# A minibinder against a YbaB/EbfC protein from Allokutzneria

A phenylalanine near the N-terminus of the target, a YbaB/EbfC DNA-binding family protein from Allokutzneria, presented its aromatic ring to an 88-residue minibinder. Every structure and binding outcome here came from computation, with nothing measured at the bench.

Target sequence: MFEARIVEFEQLKRDIDEKLEQVQFMTAALASERFQAWSQKRNVQAVVNGNGELLDIIVAKGALRSAHPHLLGPEVVEAVSAARGLAGAENRRRLRNIVPTMVPDDEER

Starting binder: DDDDDDDAAAAEVKEALRQVKILQDKYPKLMEKVAEADGDGEKIAEIIKEYQRDADAVIKSFPDPRLGKLLERLIRLQVAAFPRLLRS

This is the structural model for those sequences.
């Protein structure tokens, strides 16, 4: 009478459930975090949360005097894309700590 | 005296773990397919639907519902993590 199968099954179930809970906590925590990036010309800054939601667009002081307003549109897109890239990188970093086999990298298992 | 039943149950758990490994190994290939779709949302949705359909087939192939439920929990974890990996 050896119940190793039941113990092994329950351990795997607990492990998966624990990781799922950790991902859910990570998602909630990232909603309150902020990621910021400037356009290359530094006329526009975007702020997003960890879920990639746009929170703010900031035009640098003096940019309105030295740049034509119609030329800022591409910089807004660039800044938002860059800020979302930073948020994405942080998501991948935290997921690697929780579920390393699901994040693409060179690590062997 | 009960060792035979214990051995058969252990073999079933090991098969479930093997299927977990297979699904885990498929996940990076899913990510590669999504990357090749280059932001085409309809193509990405189709790729994800196909993955879920294939996983559902594996879940349903287990006569023991506890084994199928384990695989279902793994799919839930993969789906919960997936949107976070797409934001780059």
């Amino acid at each position: 009478m050896f119940e190793a199968r039941i113990v092994e099954f329950e351990q795997l179930k607990r492990d998966i459930d624990e990781k799922l809970e950790q991902v859910q906590f990570m998602t909630a925590a990232l909603a309150s975090e902020r990621f910021q990036a400037w356009s290359q010309k530094r006329n526009v800054q975007a702020v997003v949360n960890g879920n990639g939601e746009l929170l703010d667009i900031i035009v640098a002081k003096g940019a309105l005097r030295s740049a034509h307003p119609h030329l800022l549109g591409p910089e807004v897109v660039e800044a938002v894309s860059a800020a979302r890239g930073l948020a994405g990188a942080e998501n991948r970093r935290r997921l690697r700590n929780i579920v390393p086999t699901m994040v693409p990298d060179d690590e062997e298992r | 005296d009960d060792d035979d039943d214990d051995d058969a149950a252990a073999a079933e758990v090991k098969e479930a773990l093997r299927q977990v490994k297979i699904l885990q190994d498929k996940y990076p290939k899913l990510m590669e397919k999504v990357a090749e779709a280059d932001g085409d949302g309809e193509k990405i949705a189709e790729i994800i639907k196909e993955y879920q359909r294939d996983a559902d087939a594996v879940i349903k192939s287990f006569p023991d519902p506890r084994l199928g439920k384990l695989l279902e929990r793994l799919i839930r974890l993969q789906v919960a993590a997936f949107p976070r990996l797409l934001r780059s």

That ring, target Phe9, belonged to a nonpolar stripe that continued through Leu12, Ile16 and Leu20, bordered by charged residues. The binder's helix 3 followed the stripe and reached a second patch around target Leu95, Val99 and Met102. Binder helix 1 touched both regions.

## The stripe and its borders

Round 1 combined Asp6→Arg in helix 1 with Leu70→Ala in helix 3. The aspartate had touched target Phe2, and the leucine had covered target Phe9, Leu12 and Lys13. Predicted binding went down, and the starting design was retained. No reliable pose emerged. Stripping nonpolar surface from the stripe was a plausible cause, but the two edits could not be separated.

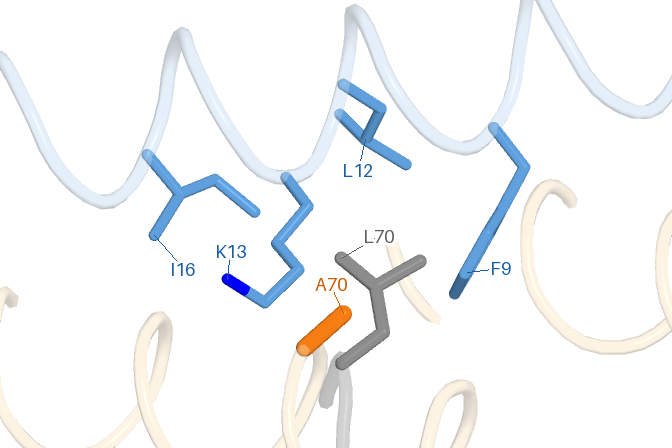
Leu70→Ala is shown beside target Phe9, Leu12, Lys13 and Ile16, with the old side chain gray, the new one orange and target residues blue. In every panel, a dashed line is a polar contact in that particular model; the text goes by what most predictions agree on, which may be fewer bonds.

Round 2 paired Leu77→Ile with Ser88→Gln. Leu77, in helix 3, had bridged target Lys19, Leu20, Val99 and Met102, while the terminal serine had grazed target Arg92. Predicted affinity was compromised, and the pair was dropped. The binder could not be placed with confidence. Isoleucine branches nearer the backbone and may have fitted that junction poorly, although the glutamine could also have contributed.

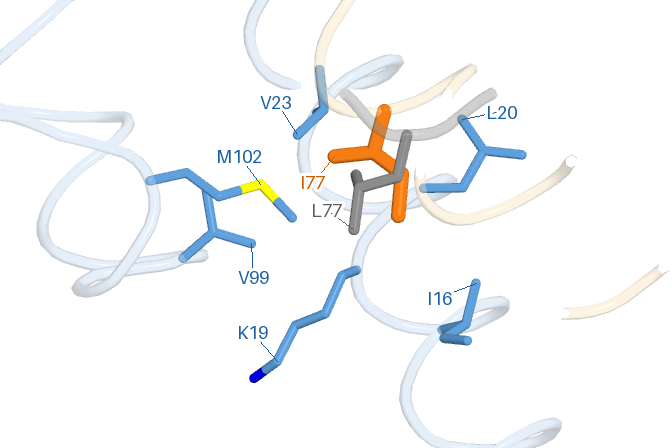
Leu77→Ile is shown among target Lys19, Leu20, Val99 and Met102.

Round 3 tested Ala16→Val, at a helix 1 position without a steady target contact. The variant was predicted to bind more loosely and was set aside. There was no dependable pose to explain why, though valine's extra bulk or weaker preference for helices may have mattered.

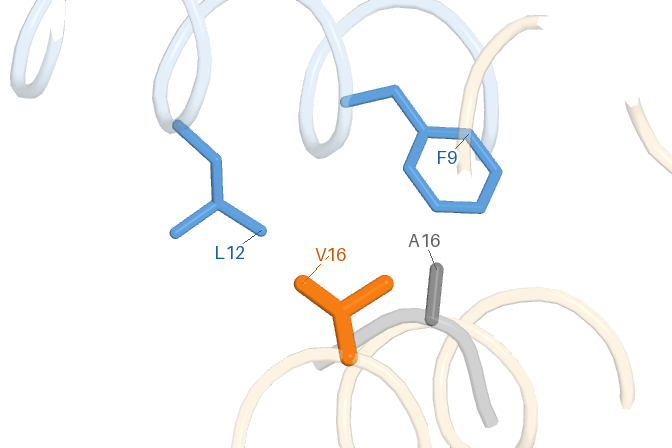
Ala16→Val is shown near target Phe9 and Leu12.

Round 4 made Leu70→Val and Arg87→Lys. Leu70 had rested on target Phe9, Leu12 and Lys13, and Arg87, in the binder's tail, had formed a backbone hydrogen bond with target Arg92. The modelled association seemed to improve, and this became the best design so far.

Val70 kept the leucine's partners, while Lys87 lost the hydrogen bond and lay near the like-charged target Arg109. Elsewhere, binder Ala16 met target Phe9, binder Leu17 left target Glu8, and binder Arg73 no longer crowded the positive target Lys13. The smaller valine may have let the helices resettle, but neither edit was tested alone.

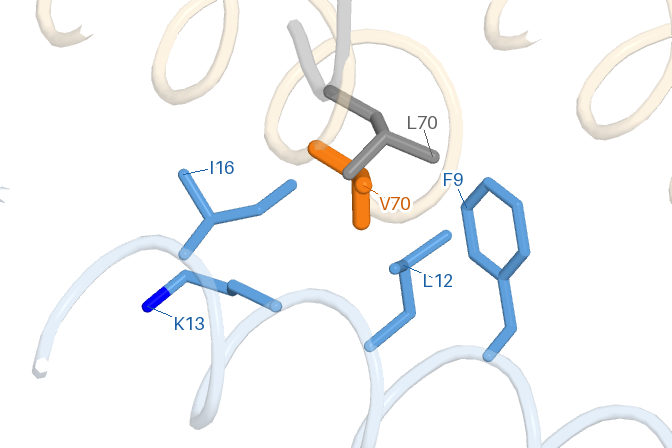
Leu70→Val is shown against target Phe9, Leu12, Lys13 and Ile16.

Round 5 introduced Leu17→Phe in helix 1, where the leucine now touched target Phe9. The complex showed improved predicted binding, and the edit was carried forward. Phe17 contacted both Glu8 and Phe9 of the target, suggesting that a broad ring covered this aromatic surface more fully.

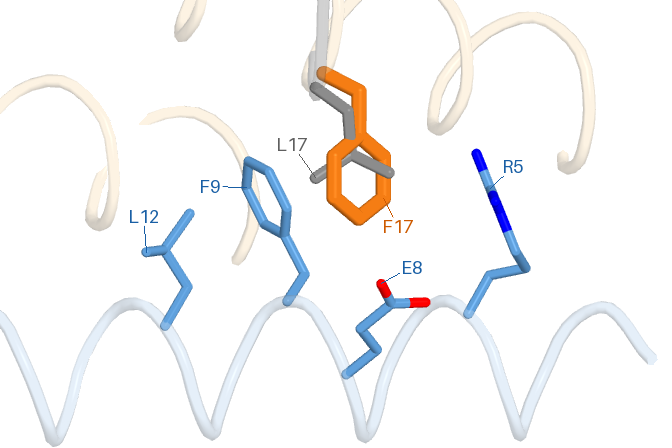
Leu17→Phe is shown with target Arg5, Glu8, Phe9 and Leu12.

## The charged edge

Round 6 applied Lys69→Glu in helix 3, where the lysine had leaned against target Lys13. Computed binding stayed about flat, so the edit was not kept. Glu69 preserved the contact and added a salt bridge to the same lysine. The cost of drawing the charges out of water may have offset their attraction.

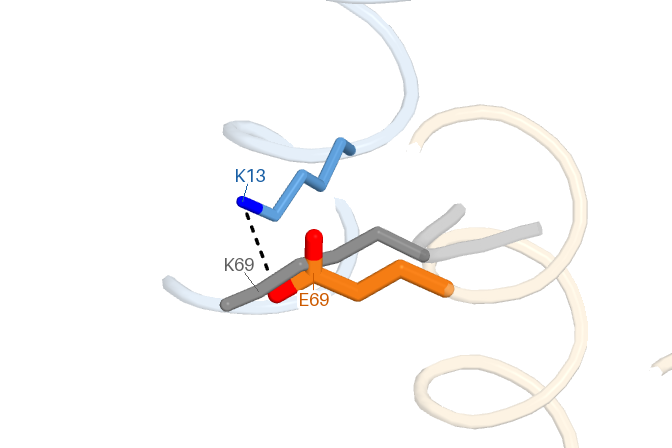
Lys69→Glu is shown next to target Lys13.

Round 7 made Lys14→Glu in helix 1, replacing a residue with no lasting target contact. Predicted binding went up, giving a new best design so far. Glu14 formed a salt bridge with target Arg5. Reversing the charge probably supplied an attraction where the lysine could offer none.

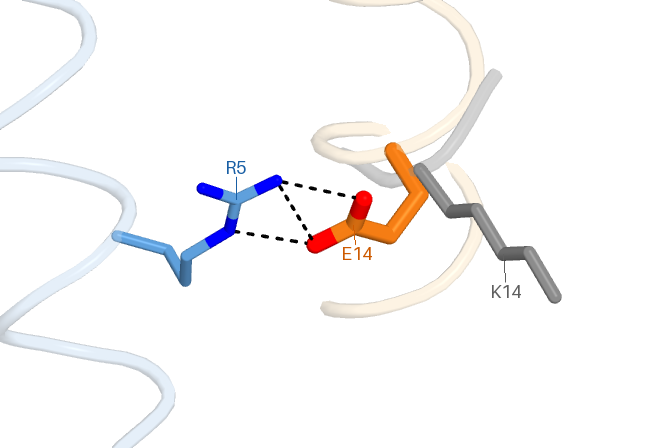
Lys14→Glu is shown next to target Arg5.

Round 8 repeated Lys69→Glu with Glu14 in place and Lys69 still touching target Lys13. Predicted affinity was essentially unaltered, and Lys69 stayed. The salt bridge to target Lys13 formed again, suggesting that this pairing offered little net benefit in either background.

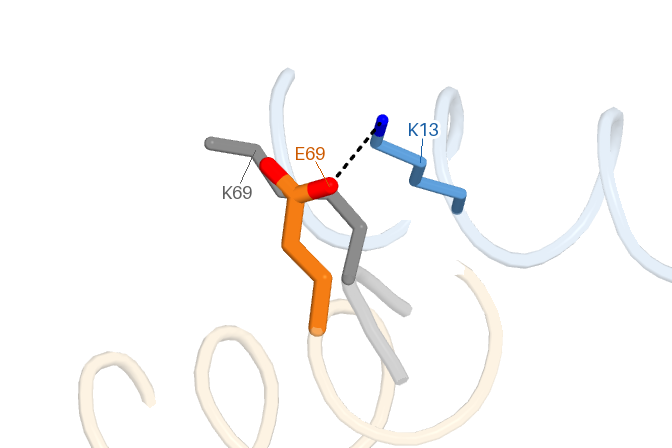
Lys69→Glu is shown with target Lys13.

## The patch around target Leu95

Round 9 tested Ala81→Val in helix 3, where the alanine had reached only target Leu95. The variant was predicted to bind more tightly and was adopted. Val81 touched target Val23, Leu95, Val99 and Met102, apparently filling a nonpolar hollow between the two target segments. Binder Tyr27 gained a hydrogen bond to the backbone of target Met102. Binder Arg84 gained hydrogen bonds to target Thr27 and Asn91 while leaving Met26.

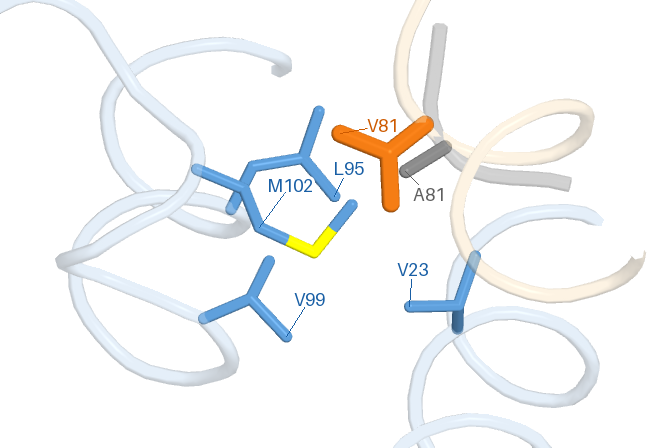
Ala81→Val is shown among target Val23, Leu95, Val99 and Met102.

## The target's N-terminal turns

Round 10 introduced Val13→Ile in helix 1, where the valine had only brushed target Phe2. The modelled association seemed to hold, and Val13 was retained. Ile13 lay against target Arg5 and Ile6, and the contacts did not explain why that brought no gain.

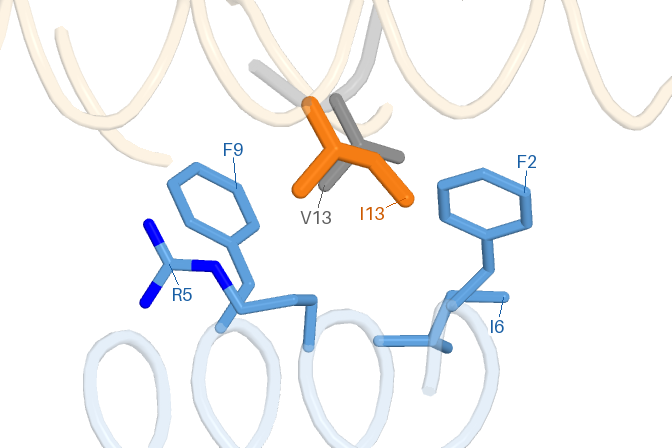
Val13→Ile is shown with target Phe2, Arg5, Ile6 and Phe9.

Round 11 made Leu67→Ala in helix 3, shortening a side chain that had rested on target Phe9. The complex showed impaired predicted binding, and the edit was discarded. Ala67 scarcely reached the ring. The lost nonpolar contact probably outweighed a new one between binder Arg73 and target Lys13.

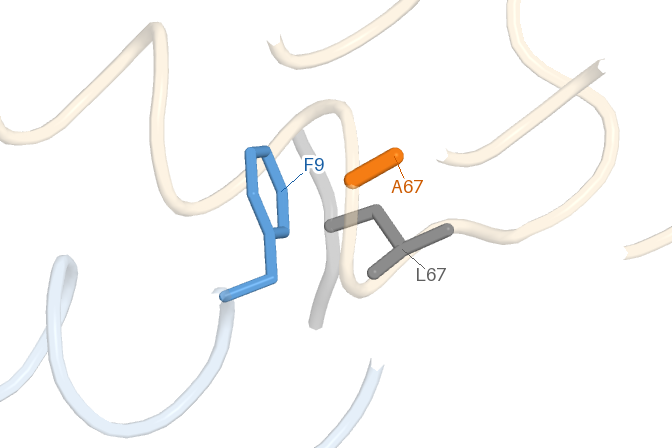
Leu67→Ala is shown beside target Phe9.

Round 12 applied Asp6→Glu, at a position that by then had no steady target partner. Computed binding stayed about level, and Asp6 remained. Glu6 found no partner either, consistent with a conservative change outside the interface. Binder Arg66 gained contact with target Ile6 and a salt bridge to target Glu10, and binder Arg73 touched target Lys13, all without evident benefit.

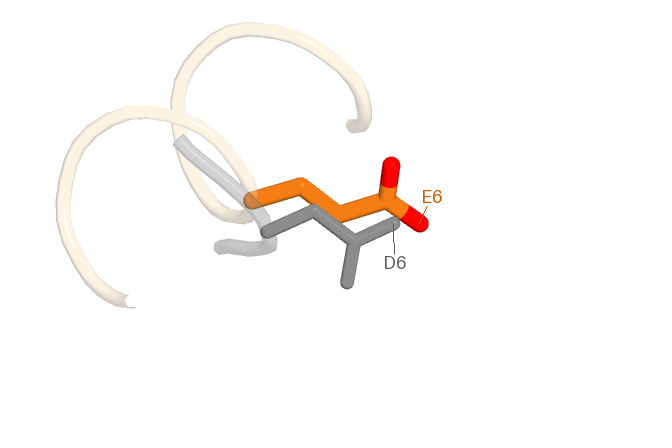
Asp6→Glu is shown with the old binder laid onto the new pose and no target residue close enough to draw.

## Both ends of the interface

Round 13 tested Arg84→Thr near the end of helix 3. The arginine had hydrogen-bonded to target Thr27, Asn51 and Asn91 and lain against Thr27 and Leu95. Predicted binding went down, so Arg84 stayed. Thr84 touched target Met26, Asn91 and Leu95 but made none of those bonds, probably being too short to span the polar groups. Binder Val81 also lost target Val99, and binder Leu85 lost target Arg92.

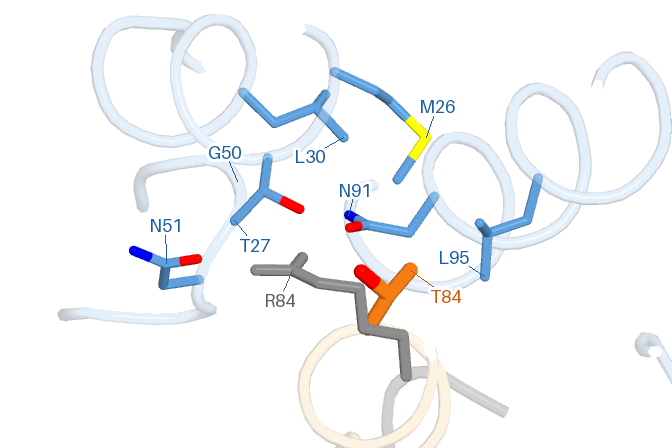
Arg84→Thr is shown among target Met26, Thr27, Asn51, Asn91 and Leu95.

Round 14 combined Glu14→Gln with Ala16→Phe. The glutamate had paired with target Arg5, and the alanine had touched target Phe9. Predicted affinity was severely compromised, and both edits were dropped. Neither new residue held a target contact. Binder Ala10 lost target Phe2 and binder Phe17 lost target Arg5 and Glu8, although binder Val13 and Arg66 found new contacts. The missing charge, the added bulk or both may have displaced helix 1.

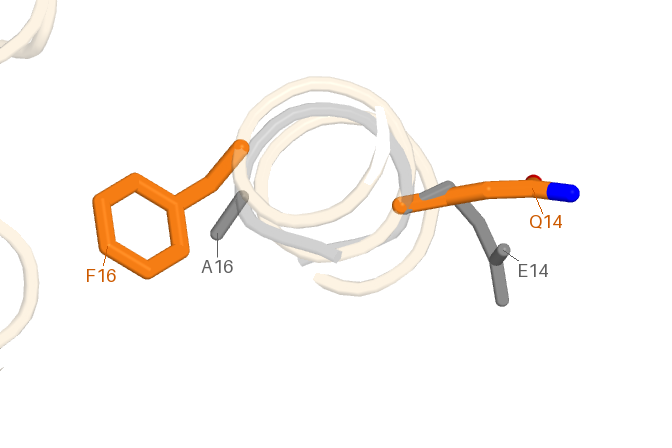
Glu14→Gln and Ala16→Phe are shown with the old binder laid onto the new pose and no target residue near enough to draw.

Round 15 paired Ala16→Pro with Phe17→Trp. Both old residues had touched target Phe9, and Phe17 had also reached target Arg5 and Glu8. The variant was predicted to bind far more loosely and was rejected. Pro16 had no steady partner, while Trp17 lay on target Phe9 and Leu12. Binder Ala10, Val20 and Leu74 lost target Phe2, Leu12 and Ile16, respectively, though binder Arg73 picked up Ile16. Proline lacks the backbone hydrogen that a helix needs and may have distorted helix 1, but the larger tryptophan could have shared the blame.

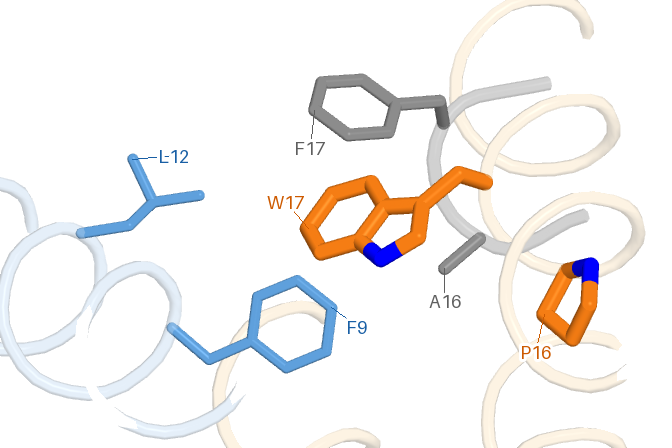
Ala16→Pro and Phe17→Trp are shown near target Phe9 and Leu12, with the old binder laid onto the new pose.

Round 16 made Glu14→Leu and Val81→Ile. Glu14 had formed the salt bridge to target Arg5, and Val81 had nestled among target Val23, Leu95, Val99 and Met102. The modelled association seemed to deteriorate sharply, leaving the best design so far unchanged. No trustworthy pose was obtained. Leucine could not supply the salt bridge and isoleucine may have overfilled the hollow, but their separate effects remained unknown.

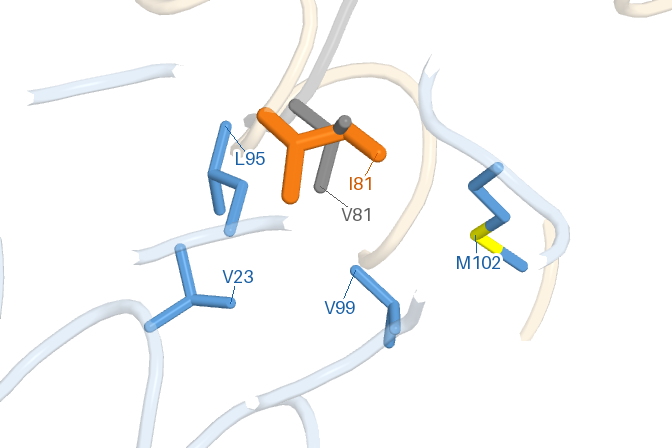
Val81→Ile is shown among target Val23, Leu95, Val99 and Met102.

Round 17 applied Leu85→Trp in helix 3, where the leucine had touched target Arg92, Leu95 and Val103. Computed binding fell, and Leu85 was kept. Trp85 retained target Arg92 but exchanged Leu95 and Val103 for Pro104. Binder Met31 lost target Pro104 and binder Leu77 lost target Val99, while binder Val13 gained target Phe2. The bulky ring probably disturbed the fit of its neighbours.

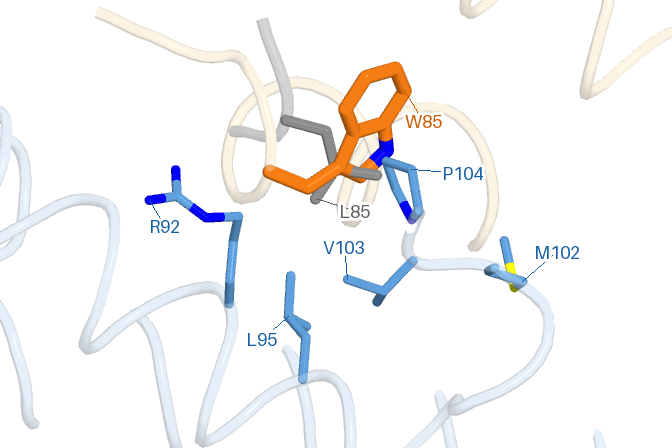
Leu85→Trp is shown with target Arg92, Leu95, Val103 and Pro104.

## The whole interface

The best design overall came from round 9 and carried Lys14→Glu, Leu17→Phe, Leu70→Val, Ala81→Val and Arg87→Lys. It was predicted to bind far better than the start, with a confidently modelled interface.

Final binder: DDDDDDDAAAAEVEEAFRQVKILQDKYPKLMEKVAEADGDGEKIAEIIKEYQRDADAVIKSFPDPRLGKVLERLIRLQVAVFPRLLKS

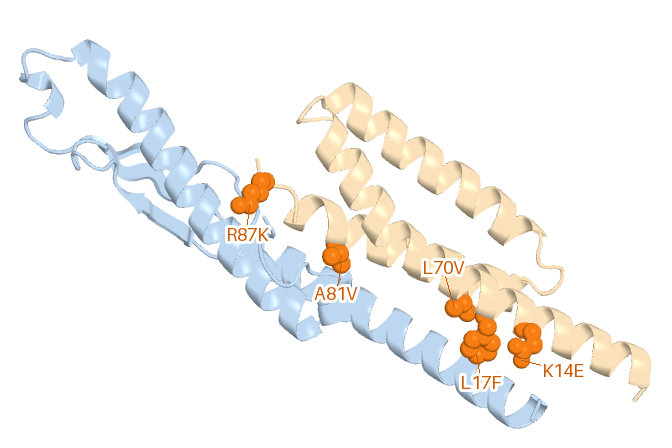
The final complex is shown with the target pale blue, the binder pale orange and the side chains that differ from the start as orange spheres.

Around target Phe9, the predictions favored close nonpolar cover from the binder: phenylalanine at 17, leucine at 67 and a small alanine at 16. Valine at 70 also suited, though its benefit was never separated from that of Lys87. Binder Val20, Leu74 and Leu77 continued along the stripe, and the patch around target Leu95 favored valine at binder position 81 and leucine at 85.

Among the binder's polar residues, the predictions favored a glutamate at 14 facing target Arg5 and a long arginine at 84 reaching target Thr27, Asn51 and Asn91. A salt bridge to target Lys13 added nothing evident. Single edits argued against shortening binder Leu67 or Arg84 and against enlarging Ala16 or Leu85. Paired edits warned, less conclusively, against removing the charge at 14 or placing proline at 16, tryptophan at 17, alanine at 70 or isoleucine at 77 or 81.